# Point mutations in a minibinder against a bacterial MIP18 family-like protein

The target is a bacterial MIP18 family-like domain-containing protein.

Target sequence: MLSESEVYDALRGVEDPEAGMSIVDLGLVYGVDVTPTRIHVRMTMTSPACPVAPYIVEESVAAIRTAAPGVPDVDVELVWDPPWTPERMSAAARERFGWGGESV

Starting binder sequence: SERRRELRQAIVDLKRHYRDRMGVLERLGNEKLEENRGASGRTRRAIRARFARYKREFHAQYLAAMAELREELRQAQ

Modelled complex:
């Protein structure tokens, strides 16, 4: 059975193609729940009308199924509350995007 | 009327937004095909089919949003 941490590691390999970085670094993953029979991921997108949302969801499911082939129920759920903000990004991702990112 | 002008502008803006965002899907699909330039014809056809599906799904979203705006415009008359 995968740990929550191992699910995050699998998801870290999934990128948002518009941002060019990991969905984990973007702060798109709101939560992960793991049981012996189910992995449930709650994630969002940087905007509500995201044309790559189904791509990201399908890549996330595939990454988790590769990491946990014995888990019958893998569910990646798009959620919109709370809305995503740039403050959810990792420090490295924020520096890369220049979000008010003067290092001084 | 002002409401009608606002709705017509929203329609113009939605068309522009759709065109720009559809371009994102086209770029992603092209990048995936380039990464798979040496792959089998079956693999490359599967990539094309996958991105065609994404484009159809986004187009359906656009049509639904446009239908809503056009209904609002009709009611404003």
């Amino acid at each position: 059975m995968l740990s929550e941490s191992e699910v995050y590691d699998a998801l870290r390999g999934v990128e948002d193609p518009e941002a060019g970085m990991s969905i984990v670094d973007l702060g798109l993953v709101y939560g992960v729940d793991v049981t012996p029979t189910r992995i449930h991921v709650r994630m969002t997108m940087t905007s509500p009308a995201c044309p790559v949302a189904p791509y990201i969801v399908e890549e996330s499911v595939a990454a988790i199924r590769t990491a946990a082939p014995g888990v019958p129920d893998v569910d990646v759920e798009l959620v919109w509350d709370p809305p995503w903000t740039p403050e959810r990004m990792s420090a490295a991702a924020r520096e890369r995007f220049g979000w008010g990112g003067e290092s001084v | 009327s002002e409401r009608r002008r606002e709705l017509r502008q929203a329609i113009v803006d939605l068309k522009r937004h759709y065109r720009d965002r559809m371009g994102v899907l086209e770029r992603l699909g092209n990048e995936k095909l380039e990464e798979n330039r040496g792959a089998s014809g079956r693999t490359r056809r599967a990539i094309r089919a996958r991105f065609a599906r994404y484009k159809r799904e986004f187009h359906a979203q656009y049509l639904a949003a446009m239908a809503e705006l056009r209904e609002e415009l009709r009611q404003a008359q």

All structures and effects on binding described here come from a structure prediction model, and none is measured at the bench.

## 1. G23R

The first mutant puts an arginine into the binder's first helix, and predicted affinity is essentially unchanged. Neither glycine nor arginine makes a lasting contact with the target from this position, so the added charge appears to have no partner. The starting design remains the parent sequence, the best design so far and the one each new mutant is made from and compared with.

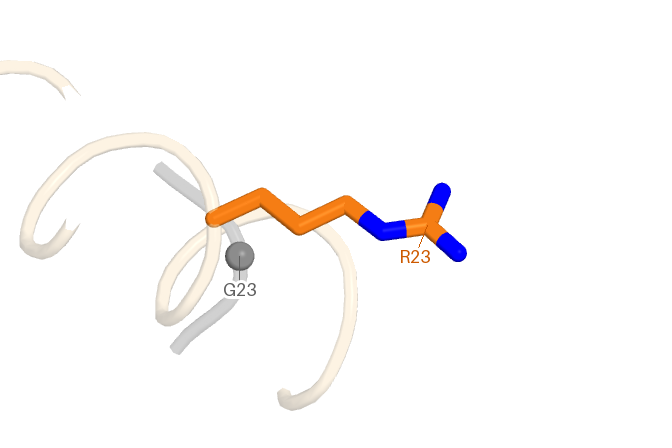
G23R, with the old side chain gray and the new one orange; target residues, blue in close-ups, are too distant to be drawn here. Here and below, any dashes link polar atoms that lie close in one sampled model; the description keeps to bonds found in a majority of the models.

## 2. R27W

With R27W, one turn further along helix 1, predicted affinity rises. The arginine only grazes target P17, and so does the tryptophan. An aromatic ring can be a good neighbour for proline, but the contacts do not explain this gain. W27 is carried forward.

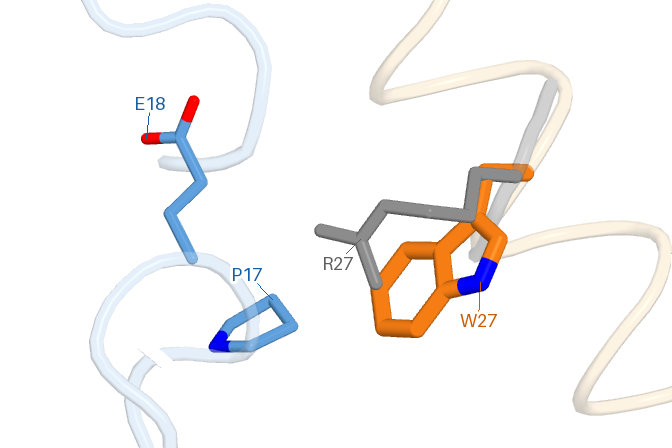
R27W beside target P17 and E18.

## 3. E57M

E57M, in helix 2, improves the modelled interface. The glutamate hardly reaches P54 on a target helix, whereas methionine settles against it, and binder L25 picks up a contact with target V52. A flexible, nonpolar side chain probably suits the proline ring better than a carboxylate does. M57 joins W27 in the parent sequence.

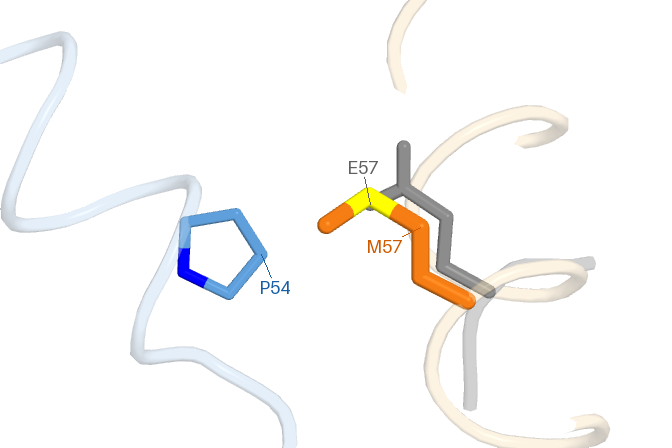
E57M next to target P54.

## 4. F58W

Enlarging the ring at position 58 of helix 2 gives a mutant about as likely to bind as the parent sequence, by the model. Phenylalanine rests on P51 in a target loop, and tryptophan keeps that contact while extending to target A49. There seems to be room for the larger ring but no reward for it, so F58 stays.

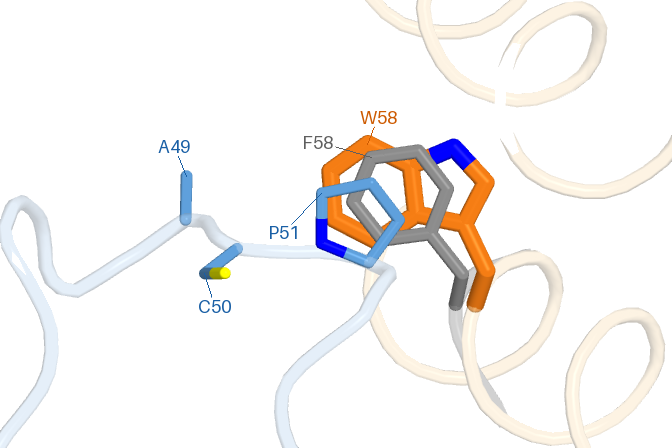
F58W with target A49, C50 and P51.

## 5. V24F

V24F, in helix 1, brings a predicted loss. Valine lies against target E18, while phenylalanine also reaches target P17 and V52. Meanwhile binder L25 loses its own contact with V52, which suggests that the ring gains ground at its neighbour's expense. V24 is retained.

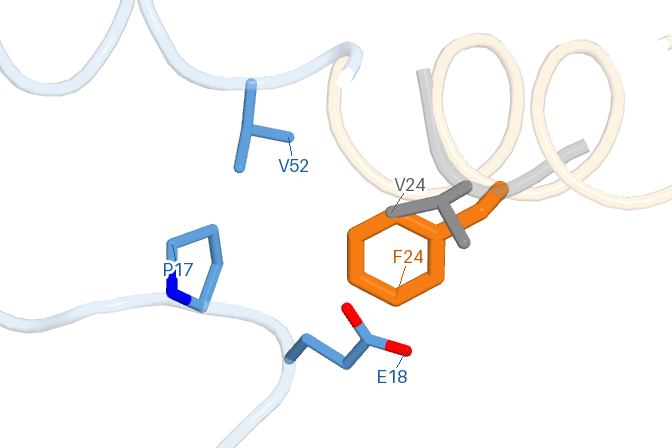
V24F among target P17, E18 and V52.

## 6. Y54R

When arginine replaces Y54 in helix 2, predicted affinity falls steeply. The tyrosine lies across P54, Y55 and E58 of the target helix and hydrogen-bonds to E58. Arginine could in principle pair with that glutamate, but the model cannot place this mutant reliably, so there are no new contacts to read. The likely lesson is that charge cannot stand in for the ring's packing, and Y54 stays.

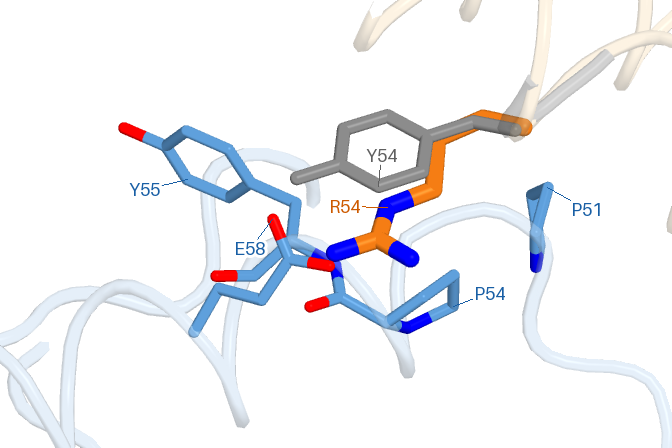
Y54R laid onto the pose of the parent sequence, with target P51, P54, Y55 and E58.

## 7. R21L

The helix 1 mutant R21L is expected to be a far weaker binder. Arginine forms a salt bridge with target E18 and leans on target P51; with leucine, no dependable binding arrangement emerges. Leucine keeps considerable bulk while giving up the charge, which may be a poor combination beside a glutamate. The mutation is dropped.

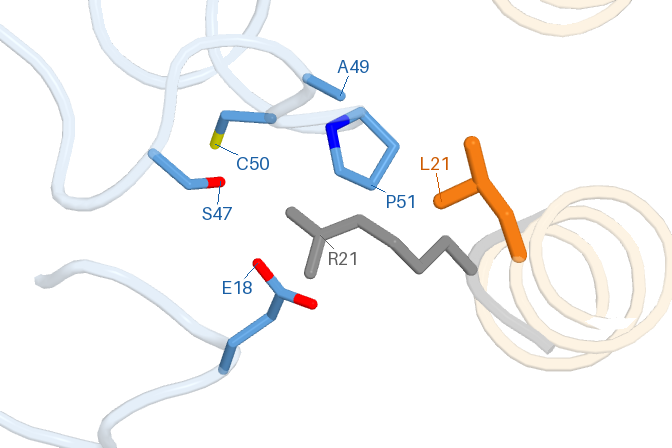
R21L superimposed on the pose of the parent sequence, near target E18, S47, A49, C50 and P51.

## 8. L25F

With phenylalanine at position 25 of helix 1, the modelled interface deteriorates badly. Leucine fits against the target loop at P51 and V52, and the mutant has no trustworthy docked position. A rigid, larger ring may simply not fit there. The parent sequence keeps L25.

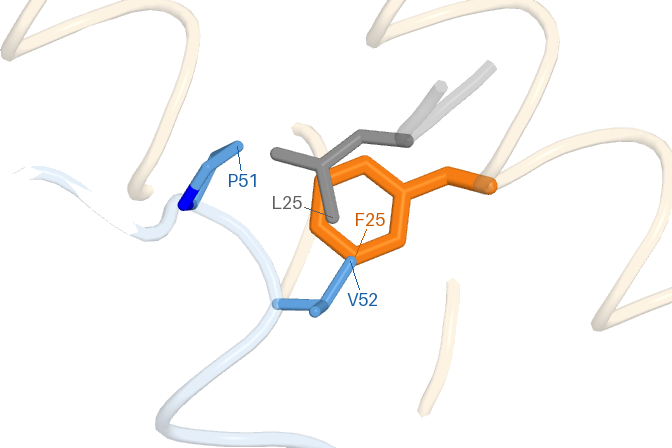
L25F with target P51 and V52.

## 9. L25M

Methionine at the same position produces a large predicted loss. Again the model cannot settle on a complex, where leucine had rested on target P51 and V52. Methionine is nonpolar and close to leucine in volume, so the site probably selects for a compact, branched shape as well as hydrophobicity. L25 stays.

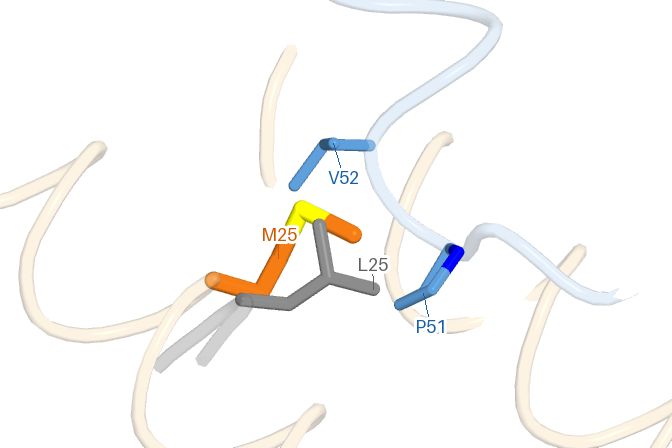
L25M beside target P51 and V52.

## 10. F58S

F58S makes the design much less likely to bind, by the model. It removes the ring that covers target P51, and the binder's placement becomes uncertain. A small, polar serine presumably cannot supply the surface that phenylalanine or tryptophan offers the proline. The parent sequence is unchanged.

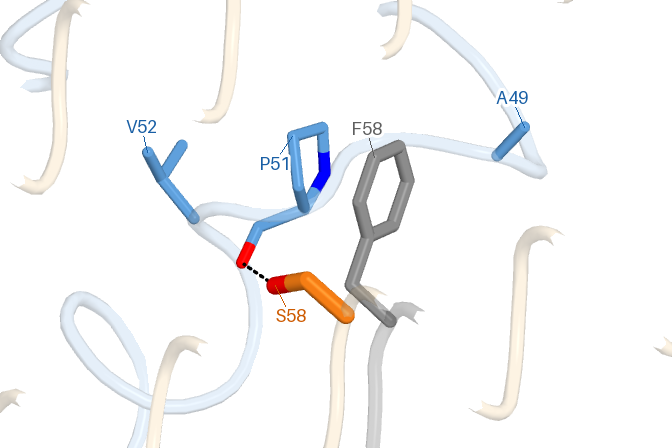
F58S with target A49, P51 and V52.

## 11. F58Y

Adding a hydroxyl through F58Y lowers predicted affinity. Tyrosine sits on target P51 just as phenylalanine does, so the contacts leave the loss unexplained. One possibility is that the hydroxyl is partly buried without a hydrogen bond in return. F58 is kept.

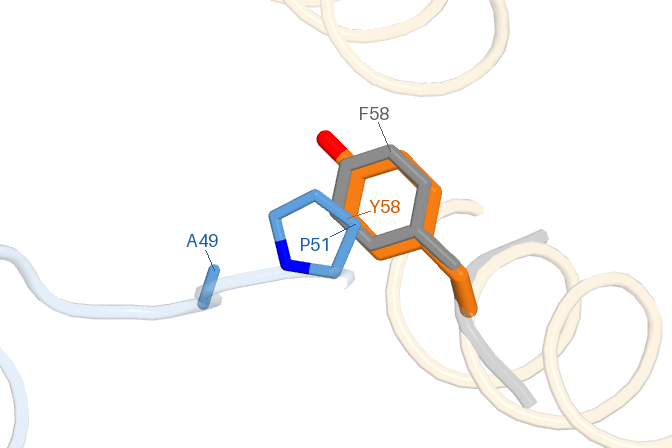
F58Y near target A49 and P51.

## 12. R21G

R21G removes the side chain at position 21 and gives a predicted gain. The salt bridge to target E18 disappears, glycine only brushes target P51, and binder L25 lets go of target V52. In exchange, binder H17 hydrogen-bonds to the backbone of target A49.

Clearing away the bulk may let helix 1 sit more favorably against this loop. That would also fit R21L, which gives up the salt bridge without freeing the space. The parent sequence now carries R21G+R27W+E57M.

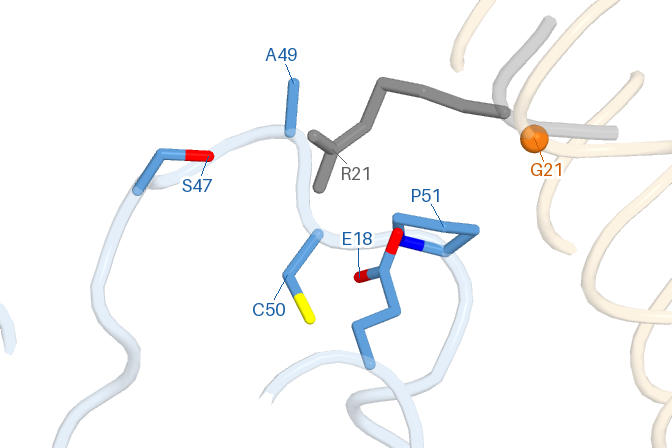
R21G with target E18, S47, A49, C50 and P51.

## 13. V24F

Made on the G21 background, V24F leaves predicted affinity about level. As before, phenylalanine extends valine's contact with target E18 to P17 and V52. This time binder L25 has no V52 contact to lose, which may be why the earlier penalty vanishes. The cost of a mutation can depend on its neighbours, but with no advantage here, V24 stays.

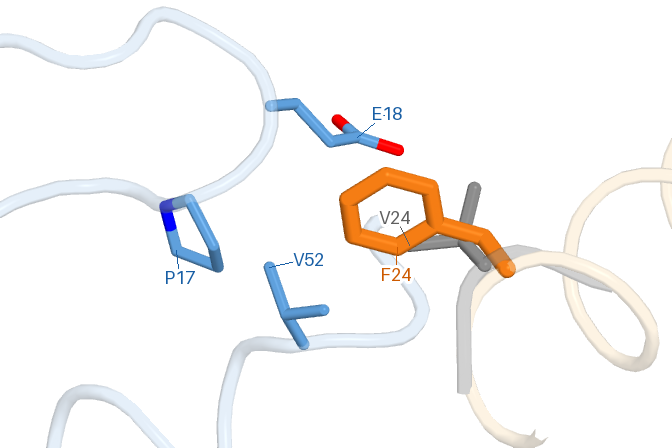
V24F on the G21 background, with target P17, E18 and V52.

## 14. L25V

Shortening L25 to valine brings neither a predicted gain nor a loss. Valine preserves the contact with target P51, and binder V24 now touches that proline too. Set against phenylalanine and methionine, this supports a preference for compact, branched side chains, although those mutants were made with R21 still present. Leucine remains in the parent sequence.

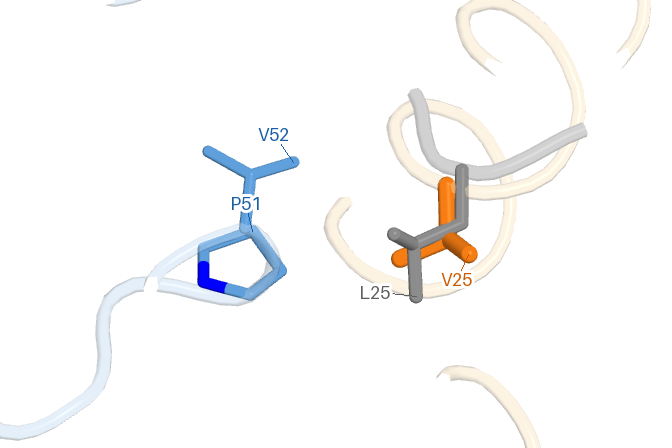
L25V next to target P51 and V52.

## 15. F58L

The F58L mutant is expected to be a much weaker binder. Leucine still meets target P51, but the packing around that proline shifts, with binder L25 losing contact and binder H17 gaining it. Hydrophobicity alone seems insufficient at position 58, where a flat aromatic face may keep the proline seated. F58 is retained.

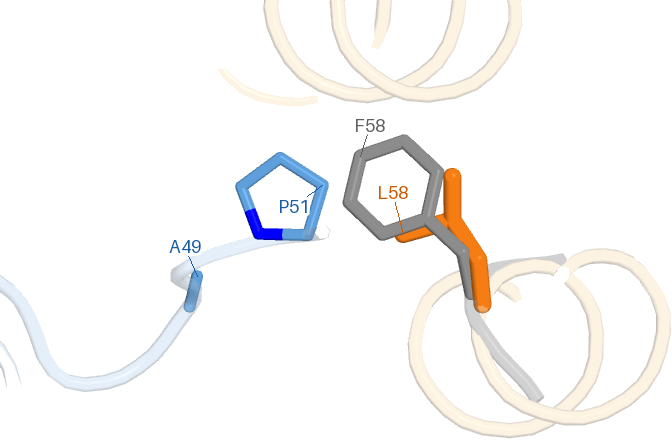
F58L with target A49 and P51.

## 16. G21K

G21K returns a long, positive side chain to helix 1, and predicted affinity falls sharply. Where glycine barely reaches target P51, lysine lies against both P51 and target E18 and restores the salt bridge. Binder H17, however, loses its hydrogen bond and its packing with target A49. The arrangement that glycine permits appears to be worth more than the ion pair, and G21 stays.

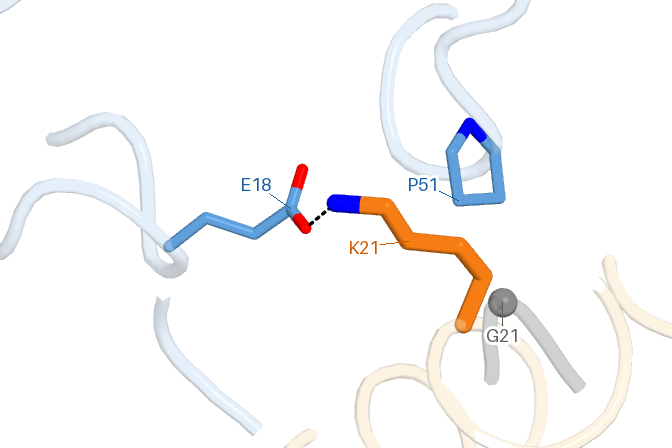
G21K beside target E18 and P51.

## The final design and what the target wants

The best design overall is R21G+R27W+E57M, with a confidently modelled interface and a large predicted gain over the start.

Final binder sequence: SERRRELRQAIVDLKRHYRDGMGVLEWLGNEKLEENRGASGRTRRAIRARFARYKRMFHAQYLAAMAELREELRQAQ

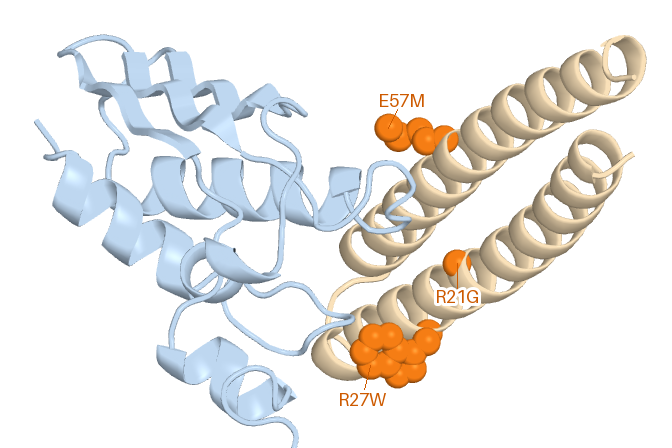
The final complex, with the target pale blue, the binder pale orange and the side chains that differ from the start as orange spheres.

The predictions favor closely fitted nonpolar packing around target P51. Binder position 58 needs an aromatic ring, either phenylalanine or tryptophan; tyrosine is worse, and leucine and serine are far worse. Position 25 suits leucine or valine, with phenylalanine and methionine to be avoided. Position 21 does best as glycine, apparently because binder H17 can then reach the backbone of target A49. Longer side chains there fare worse even when they pair with target E18.

Along the target helix, the predictions favor tyrosine over arginine at binder position 54, where it combines ring packing with a hydrogen bond to target E58, and methionine over glutamate at position 57, against target P54. Binder L28, K32, R50 and F51 surround target Y55, while binder R50 and R53 supply positive charge to the acidic patch at target E58 and E59, though no mutant tests these residues.

Elsewhere on the binder, the model prefers tryptophan to arginine at position 27 for reasons the contacts leave open. Extra bulk at positions 23 and 24 earns no predicted gain, even when, as with F24, it touches more of the target.